# Design review: a minibinder against a bacterial ubiquitin-like domain-containing protein

The target is a bacterial ubiquitin-like domain-containing protein, possibly represented here by a single domain.

Target sequence: MPKVELFLQVEGRRRIDLIEIDADAPVREILKLAAIPEHIKEAGLVFEVDGERPLDHEARLCDAGVGHRHRVHVHRCHQVDVSLHFNDITEKMHFPPSATVERVKRRFVEKIRMSHVDATEHALQLCGTDDRPEPDNHIGAFVSGCCSLCFDLVPIKRVEG

The site mixes charged and hydrophobic surfaces. A nonpolar patch of Phe7, Ile16 and Leu18 lies near Arg69 and Arg71, and an acidic loop carries Glu134, Pro135 and Asp136. One helical stretch presents Glu102 and Arg106, and another presents His116, Val117, Thr120 and Glu121.

The starting binder has 86 residues and meets the site mainly through its second and third helices.

Starting sequence: GVDFIYALLKELASANPNDREDIKFLRSILWYYARLLARAVERGEIDDKEADRRKDEAFEIYYYAKYRYLHKNPDDLDDADDDRRQ

Predicted starting complex, target first:
Amino acid sequence: MPKVELFLQVEGRRRIDLIEIDADAPVREILKLAAIPEHIKEAGLVFEVDGERPLDHEARLCDAGVGHRHRVHVHRCHQVDVSLHFNDITEKMHFPPSATVERVKRRFVEKIRMSHVDATEHALQLCGTDDRPEPDNHIGAFVSGCCSLCFDLVPIKRVEG
Amino acid sequence: GVDFIYALLKELASANPNDREDIKFLRSILWYYARLLARAVERGEIDDKEADRRKDEAFEIYYYAKYRYLHKNPDDLDDADDDRRQ
């Protein structure tokens, strides 16, 4: 069975690691990688990007649908409680830690009925900061321990269209 | 149009970005492409599902190039704060 290349992002870290693993390896082999901190190896769950549920640790990667160049996320939370703010609107929504910032934004803008063009003119910003994570990050990159997160939806100053 | 910008993105991503400015340029092209798709939706030229599909395809091309660059250059960690600290 050939090797597959995967992009790995781990709980609490923005770093994206490129890993290589046998396509027939069980999912739990991802937790053994050097890139995984020791305290996460024991209790970590493996998700595919935007996956609603963690992968079965005993499933082979090929059987779980994890293929070449797929994105995977390792996190101890099953679910993250996300507070989302826009003007005077506040929504509380639930996402797996594997949900991308783009997925969270898409769900929020749909809920508040923002137009598609207006949505391209806004970004999610971590509450209380000037930090606007890139859309490809799993939200679990910004969460460790508490399984909760807060975003403001804010205008993008430099983008016209 | 949109097909031309997508083809440009593919070509530049495949040319192996050499530094952070190459990555920033690819990002600018991706952003421009995403806005062109959004405008096409508003004009009724494509529907939301098609726009999302095309955007997802373009993001994967960009992110693959970015991740390979950052793997080889870990001191240039992708951080939105770094990009905003111009």

Each candidate is compared with its parent, the best design so far. The structures and binding effects described here, however plausible, are computed predictions rather than measurements.

## 1. E42D

Think of E42D as a predicted upgrade to binding. Glu42, on the binder's second helix, rests against the target's Val117. Aspartate keeps that contact and adds a hydrogen bond to the Val117 backbone, probably because the shorter side chain places its carboxylate better. This candidate becomes the parent.

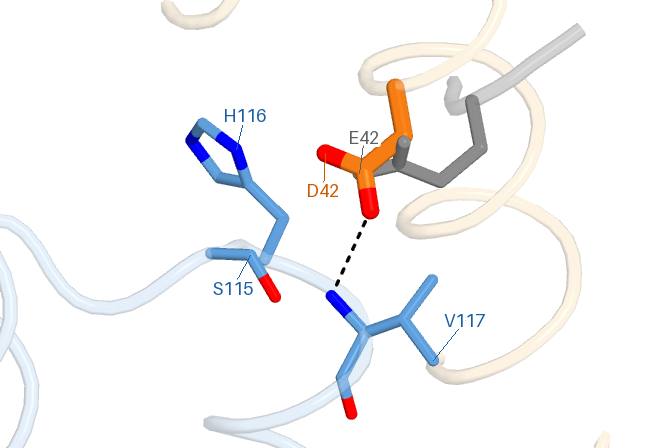
E42D beside target Ser115, His116 and Val117, with the old side chain gray, the new one orange and target residues blue. Only one of the repeated predictions is pictured each time, with dashes for its possible hydrogen bonds; some don't hold up in repeat predictions, and the text doesn't count them.

## 2. R27H, W31M, F59I, L77E

Owing to R27H, W31M, F59I and L77E, the complex is predicted to weaken. No reliable bound structure emerges, so the parent's contacts are the only guide. There, binder Arg27 forms a salt bridge with target Glu134, while binder Trp31, Phe59 and Leu77 lie against target Ile156, Glu102 and Arg15, respectively. Losing a charge pair and hydrophobic bulk together may be the cause. The parent stays.

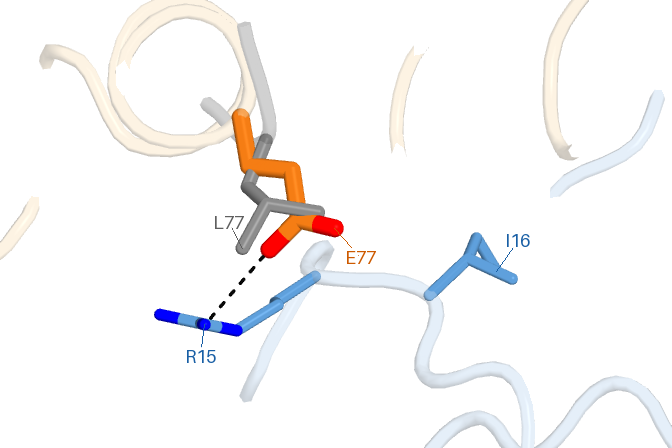
L77E beside target Arg15 and Ile16.

## 3. F59Y, K66E

Carrying F59Y and K66E, the binder is expected to bind far less readily, and its position on the target is uncertain. In the parent's third helix, Phe59 touches target Glu102, and Lys66 bridges to target Glu134 and Asp136. A glutamate facing that acidic loop would plausibly be repelled, though the added hydroxyl at position 59 may contribute. Neither mutation is kept.

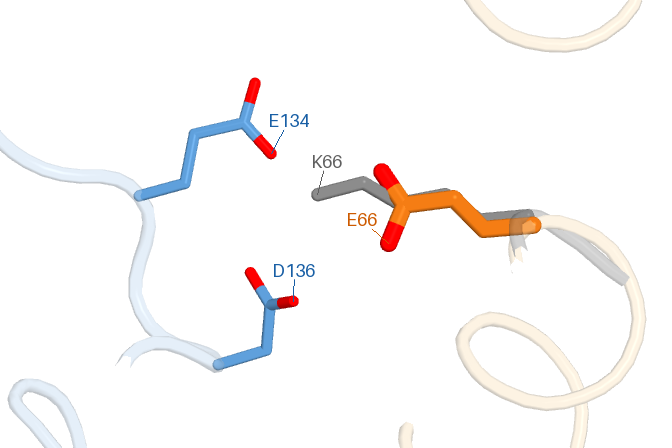
K66E beside target Glu134 and Asp136, with the candidate laid onto the parent's pose.

## 4. R27H, W31Y, Y63I, R84Q

Grafting R27H, W31Y, Y63I and R84Q onto the parent leaves its predicted grip about unchanged. Binder His27 gives up the salt bridge to target Glu134 and settles against neighboring Pro135, which binder Tyr31 only grazes. Binder Ile63 still touches target Asp136 but loses the tyrosine's hydrogen bond and its contact with target Arg71. Position 84 has no lasting contact either way.

Elsewhere, binder Phe59 moves from target Glu102 to the acidic loop, and binder Asp52 and Glu60 lose their arginine partners. The new contacts may offset these losses. The parent is retained.

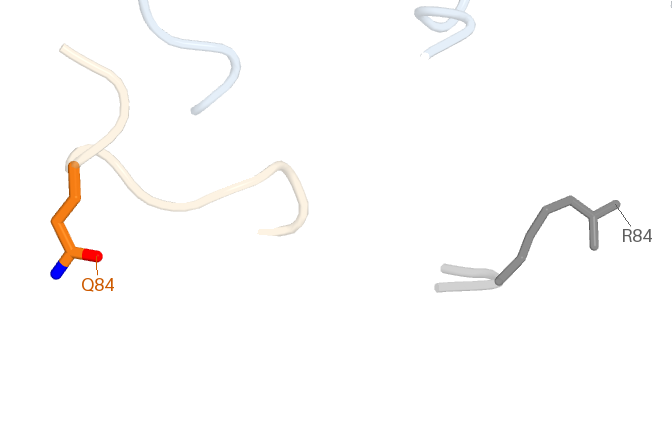
R84Q, with the parent laid onto the new pose and no target residue close enough to draw.

## 5. R27Q, A38V, Y64L, L77K

Were the binder to take on R27Q, A38V, Y64L and L77K, the predicted result would be a large loss of binding. With no dependable structure, each mutation is suspect. Binder Gln27 cannot form a salt bridge with target Glu134, and a valine at 38 may crowd target His116 and Val117. Binder Leu64 lacks the ring and hydroxyl with which tyrosine engages target Phe7 and Arg69, while L77K would put positive charge beside target Arg15. All are dropped.

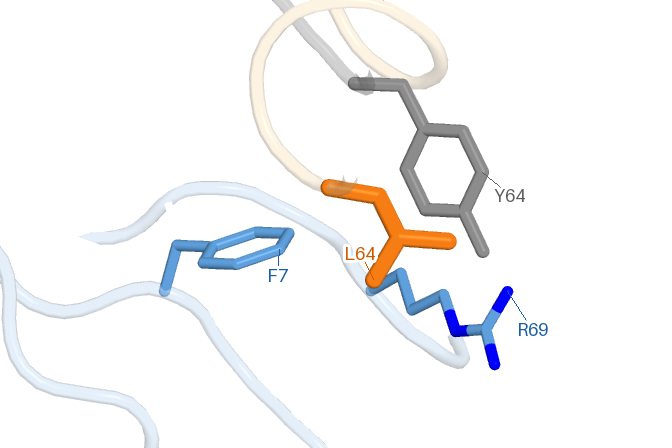
Y64L beside target Phe7 and Arg69.

## 6. W31V, R39L, Y63R

With W31V, R39L and Y63R, the computed affinity falls, and the binder cannot be placed with confidence. The parent's Trp31 and Arg39 touch target Ile156 and Val117. Its Tyr63 lies against target Arg71 and Asp136, hydrogen bonding to the latter's backbone. An arginine there might be repelled by Arg71, and the other mutations shorten side chains that reach the target. The parent stands.

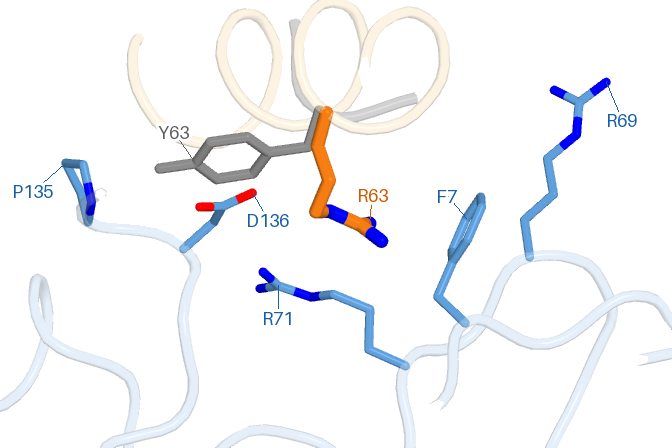
Y63R with target Phe7, Arg69, Arg71, Pro135 and Asp136.

## 7. D22E, Y63V

Think of D22E with Y63V as a large upgrade to predicted binding. Binder Val63 loses the tyrosine's hydrogen bond but still contacts both Arg71 and Asp136 of the target, whereas isoleucine in candidate 4 keeps only Asp136. Binder Phe59 now lies against target Pro135 and Asp136, and binder Lys66 also closes on Asp136.

A compact side chain at 63 may let the third helix seat better on the acidic loop. Position 22 makes no persistent contact before or after, so Y63V is the likelier cause, though it is not tested alone. Both mutations carry forward.

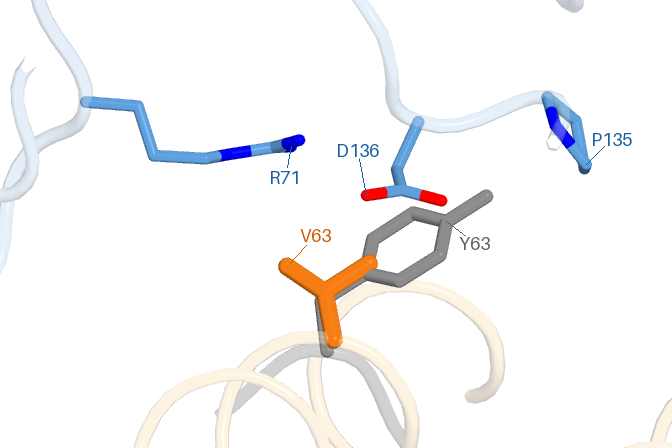
Y63V beside target Arg71, Pro135 and Asp136.

## 8. A34F, H71N

Owing to A34F and H71N, the modelled complex weakens. Binder Ala34 only brushes target Thr120, and the much larger phenylalanine adds just a glancing contact with target Glu102. Binder Asn71 touches target Leu18 as histidine does. Meanwhile, binder Trp31 trades a hydrogen bond to the target's Thr120 backbone for contact with Pro135. The bulky ring may disturb this tryptophan, one helical turn away, but the contacts do not settle the cause. Neither mutation is adopted.

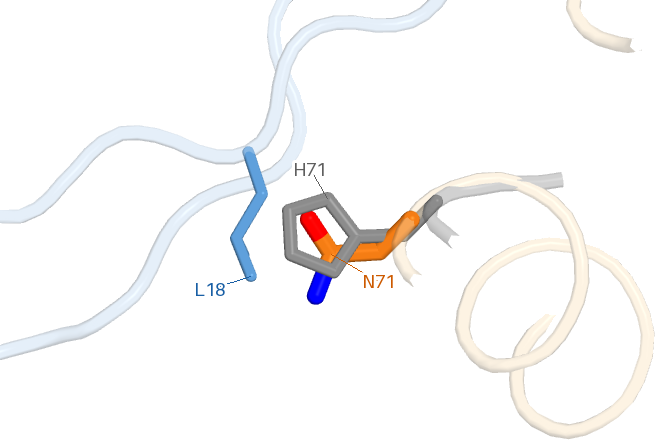
H71N beside target Leu18.

## 9. R27I, R35P, D56N, Y67F

Given R27I, R35P, D56N and Y67F, the binder is predicted to bind far less readily, with no trustworthy bound arrangement. The first three mutations remove the charges that pair with target Glu134, Glu121 and Arg106, and proline may also distort the second helix. Binder Phe67 keeps a ring suited to target Phe7 and Ile16 but lacks the hydroxyl for bonding to target Asp136. The combined loss of polar contacts probably matters, and the candidate is set aside.

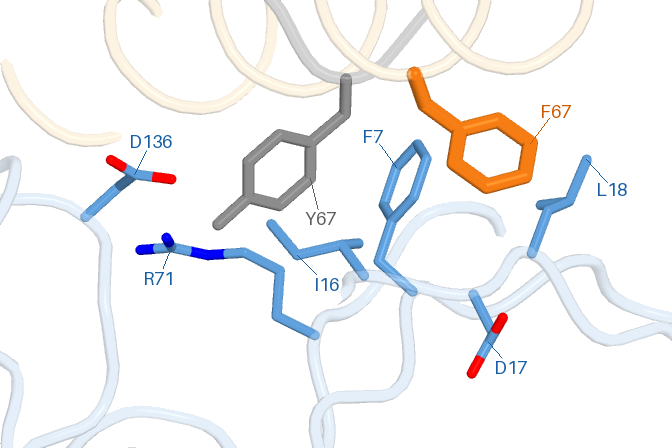
Y67F with target Phe7, Ile16, Asp17, Leu18, Arg71 and Asp136.

## 10. R35N

Grafting R35N onto the parent greatly loosens its predicted grip. Arg35, on the binder's second helix, lies along target Thr120 and Glu121, with a hydrogen bond to the first and a salt bridge to the second. Asparagine keeps only the hydrogen bond, and binder Asp42 also loses its bond to the target's Val117 backbone. This isolated mutation suggests that arginine's reach and charge anchor this part of the helix. Arg35 stays.

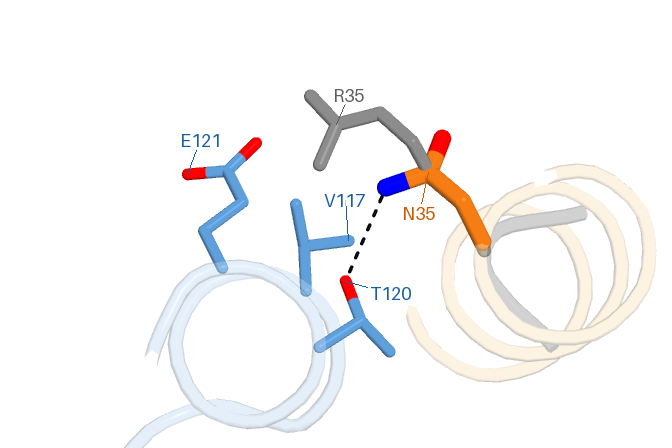
R35N beside target Val117, Thr120 and Glu121.

## 11. D42K, E60Q, P74Q, R84K

Were the binder to adopt D42K, E60Q, P74Q and R84K, a loss of binding would be expected. Binder Lys42 only skims target Val117, without aspartate's backbone hydrogen bond or its contact with target His116. Binder Gln60 loses a salt bridge to target Arg71, and binder Val41, Asp52 and Leu77 lose packing too. Binder Gln74 gains a hydrogen bond to the target's Ile16 backbone, apparently too little to compensate, while position 84 remains unengaged. The parent is unchanged.

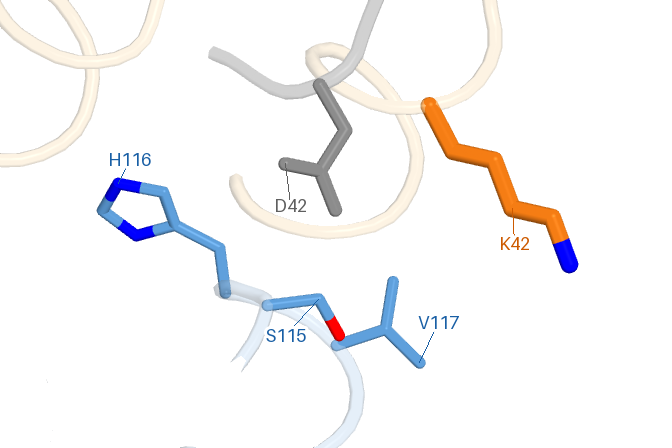
D42K beside target Ser115, His116 and Val117.

## 12. R35L, V63E, K66N, R84Y

With R35L, V63E, K66N and R84Y, predicted affinity falls sharply, and no convincing complex emerges. Binder Leu35 and Asn66 cannot keep the salt bridges to target Glu121 and Asp136, and V63E would set a negative charge beside that same aspartate. The parent's Arg84 has no stable contact to lose. The result agrees with candidate 10, although R35L cannot be singled out here. None is kept.

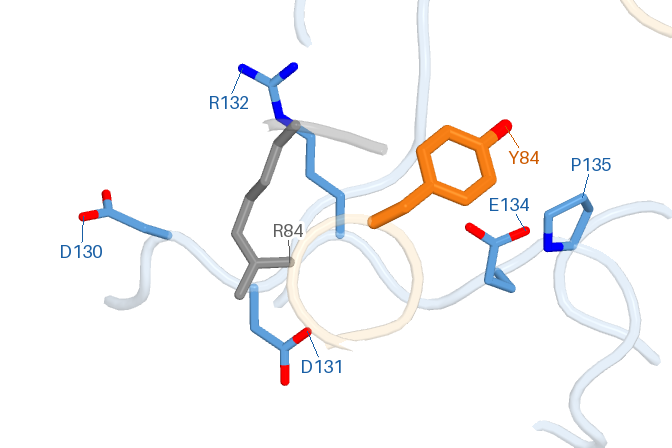
R84Y with target Asp130, Asp131, Arg132, Glu134 and Pro135, with the candidate laid onto the parent's pose.

## 13. D48K, F59I, H71N, D82N

Think of D48K, F59I, H71N and D82N as a computed upgrade. Binder Lys48 rests against target His116, replacing aspartate's hydrogen bond. Binder Ile59 contacts target Glu102 instead of the acidic loop. Binder Asn71 stays on target Leu18, and D82N removes a negative charge that grazes target Glu134.

Nearby, binder Lys55 gains a salt bridge to target Glu102 and binder Tyr62 a hydrogen bond to target Glu134, although binder Arg35 loses its bond to target Thr120. Better pairing with the acidic residues may explain the gain. F59I and H71N also appear in weaker candidates, so their individual worth is unclear. All four enter the parent.

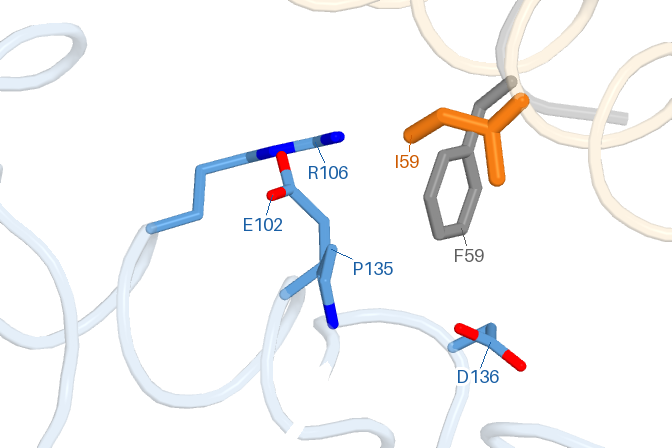
F59I with target Glu102, Arg106, Pro135 and Asp136.

## 14. R68Y

After R68Y, the modelled complex holds about as well as before. Arg68, on the binder's third helix, has no settled partner. Tyrosine lies against target Phe7, Leu18 and Arg69 and hydrogen bonds to target Glu5 and Arg69. However, binder Tyr64 loses its own bond to that arginine, so the new contacts may be partly an exchange. The parent stays.

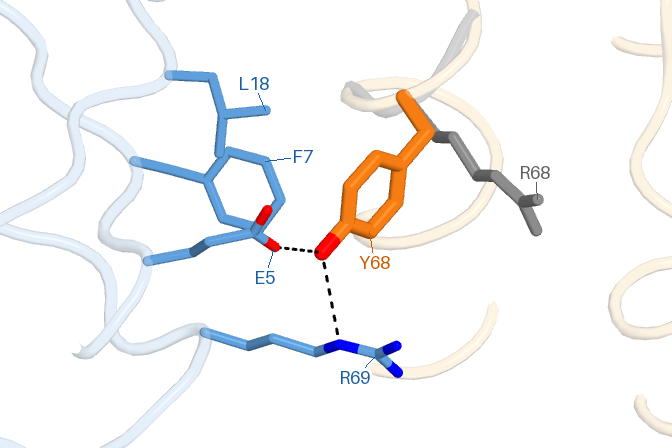
R68Y with target Glu5, Phe7, Leu18 and Arg69.

## 15. S14D, R68Y, A80L

Bearing S14D, R68Y and A80L, the binder is predicted to bind more readily. Binder Tyr68 makes the same exchange as in candidate 14, binder Asp14 has no lasting contact, and binder Leu80 newly brushes target Glu134. The binder also shifts on the target: its Asp81 gains hydrogen bonds to target Asn137 and the Glu134 backbone, and its Trp31 leaves the target's Thr120 backbone for Pro135.

Since R68Y alone is neutral, the gain seems to need S14D, A80L or both, perhaps acting through this shift. All three are kept.

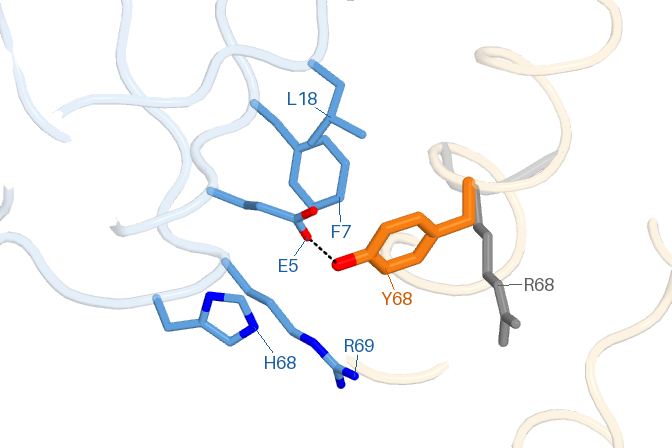
R68Y with target Glu5, Phe7, Leu18, His68 and Arg69.

## 16. R84Q

Grafting R84Q onto the parent leaves its computed grip essentially unchanged. Arg84, in the binder's terminal loop, makes no sustained contact, and glutamine only just reaches target Arg158. The position appears peripheral, and the parent is retained.

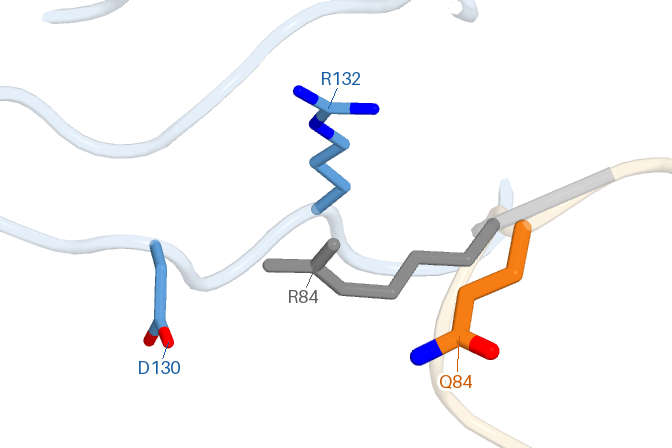
R84Q beside target Asp130 and Arg132.

## The resulting design

Candidate 15 is the best overall, with a confidently modelled interface and far better predicted binding than the start. It carries S14D, D22E, E42D, D48K, F59I, Y63V, R68Y, H71N, A80L and D82N.

Final sequence: GVDFIYALLKELADANPNDREEIKFLRSILWYYARLLARAVDRGEIDKKEADRRKDEAIEIYVYAKYYYLNKNPDDLDDLDNDRRQ

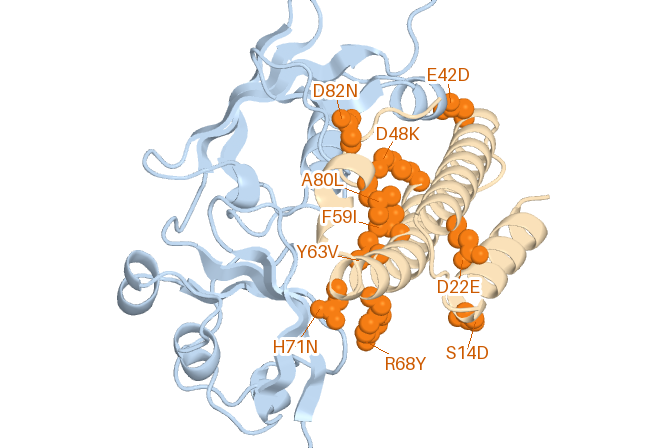
The whole final complex, with the target pale blue, the binder pale orange and side chains that differ from the start as orange spheres.

## What this target wants

On the binder's second helix, the predictions favor a long, positive arginine at 35 to reach target Glu121, and a short aspartate at 42 to bond with the backbone of target His116 and Val117. Single mutations support both preferences.

The remaining advice rests mostly on grouped mutations and modelled contacts. The predictions favor complementary charges: binder Arg27 and Lys66 against the acidic loop, binder Lys55 against target Glu102, and binder Asp52 and Asp56 against target Arg106. They also favor a compact, nonpolar valine at 63, and tyrosines at 64 and 67 that cover target Phe7 and reach its polar neighbors. Tyrosine at 68 extends that patch but brings no predicted gain alone.

The predictions argue against replacing binder Arg35, placing acids at 63 or 66, reversing the charge at 42, or stripping several salt bridges and tyrosine hydroxyls at once.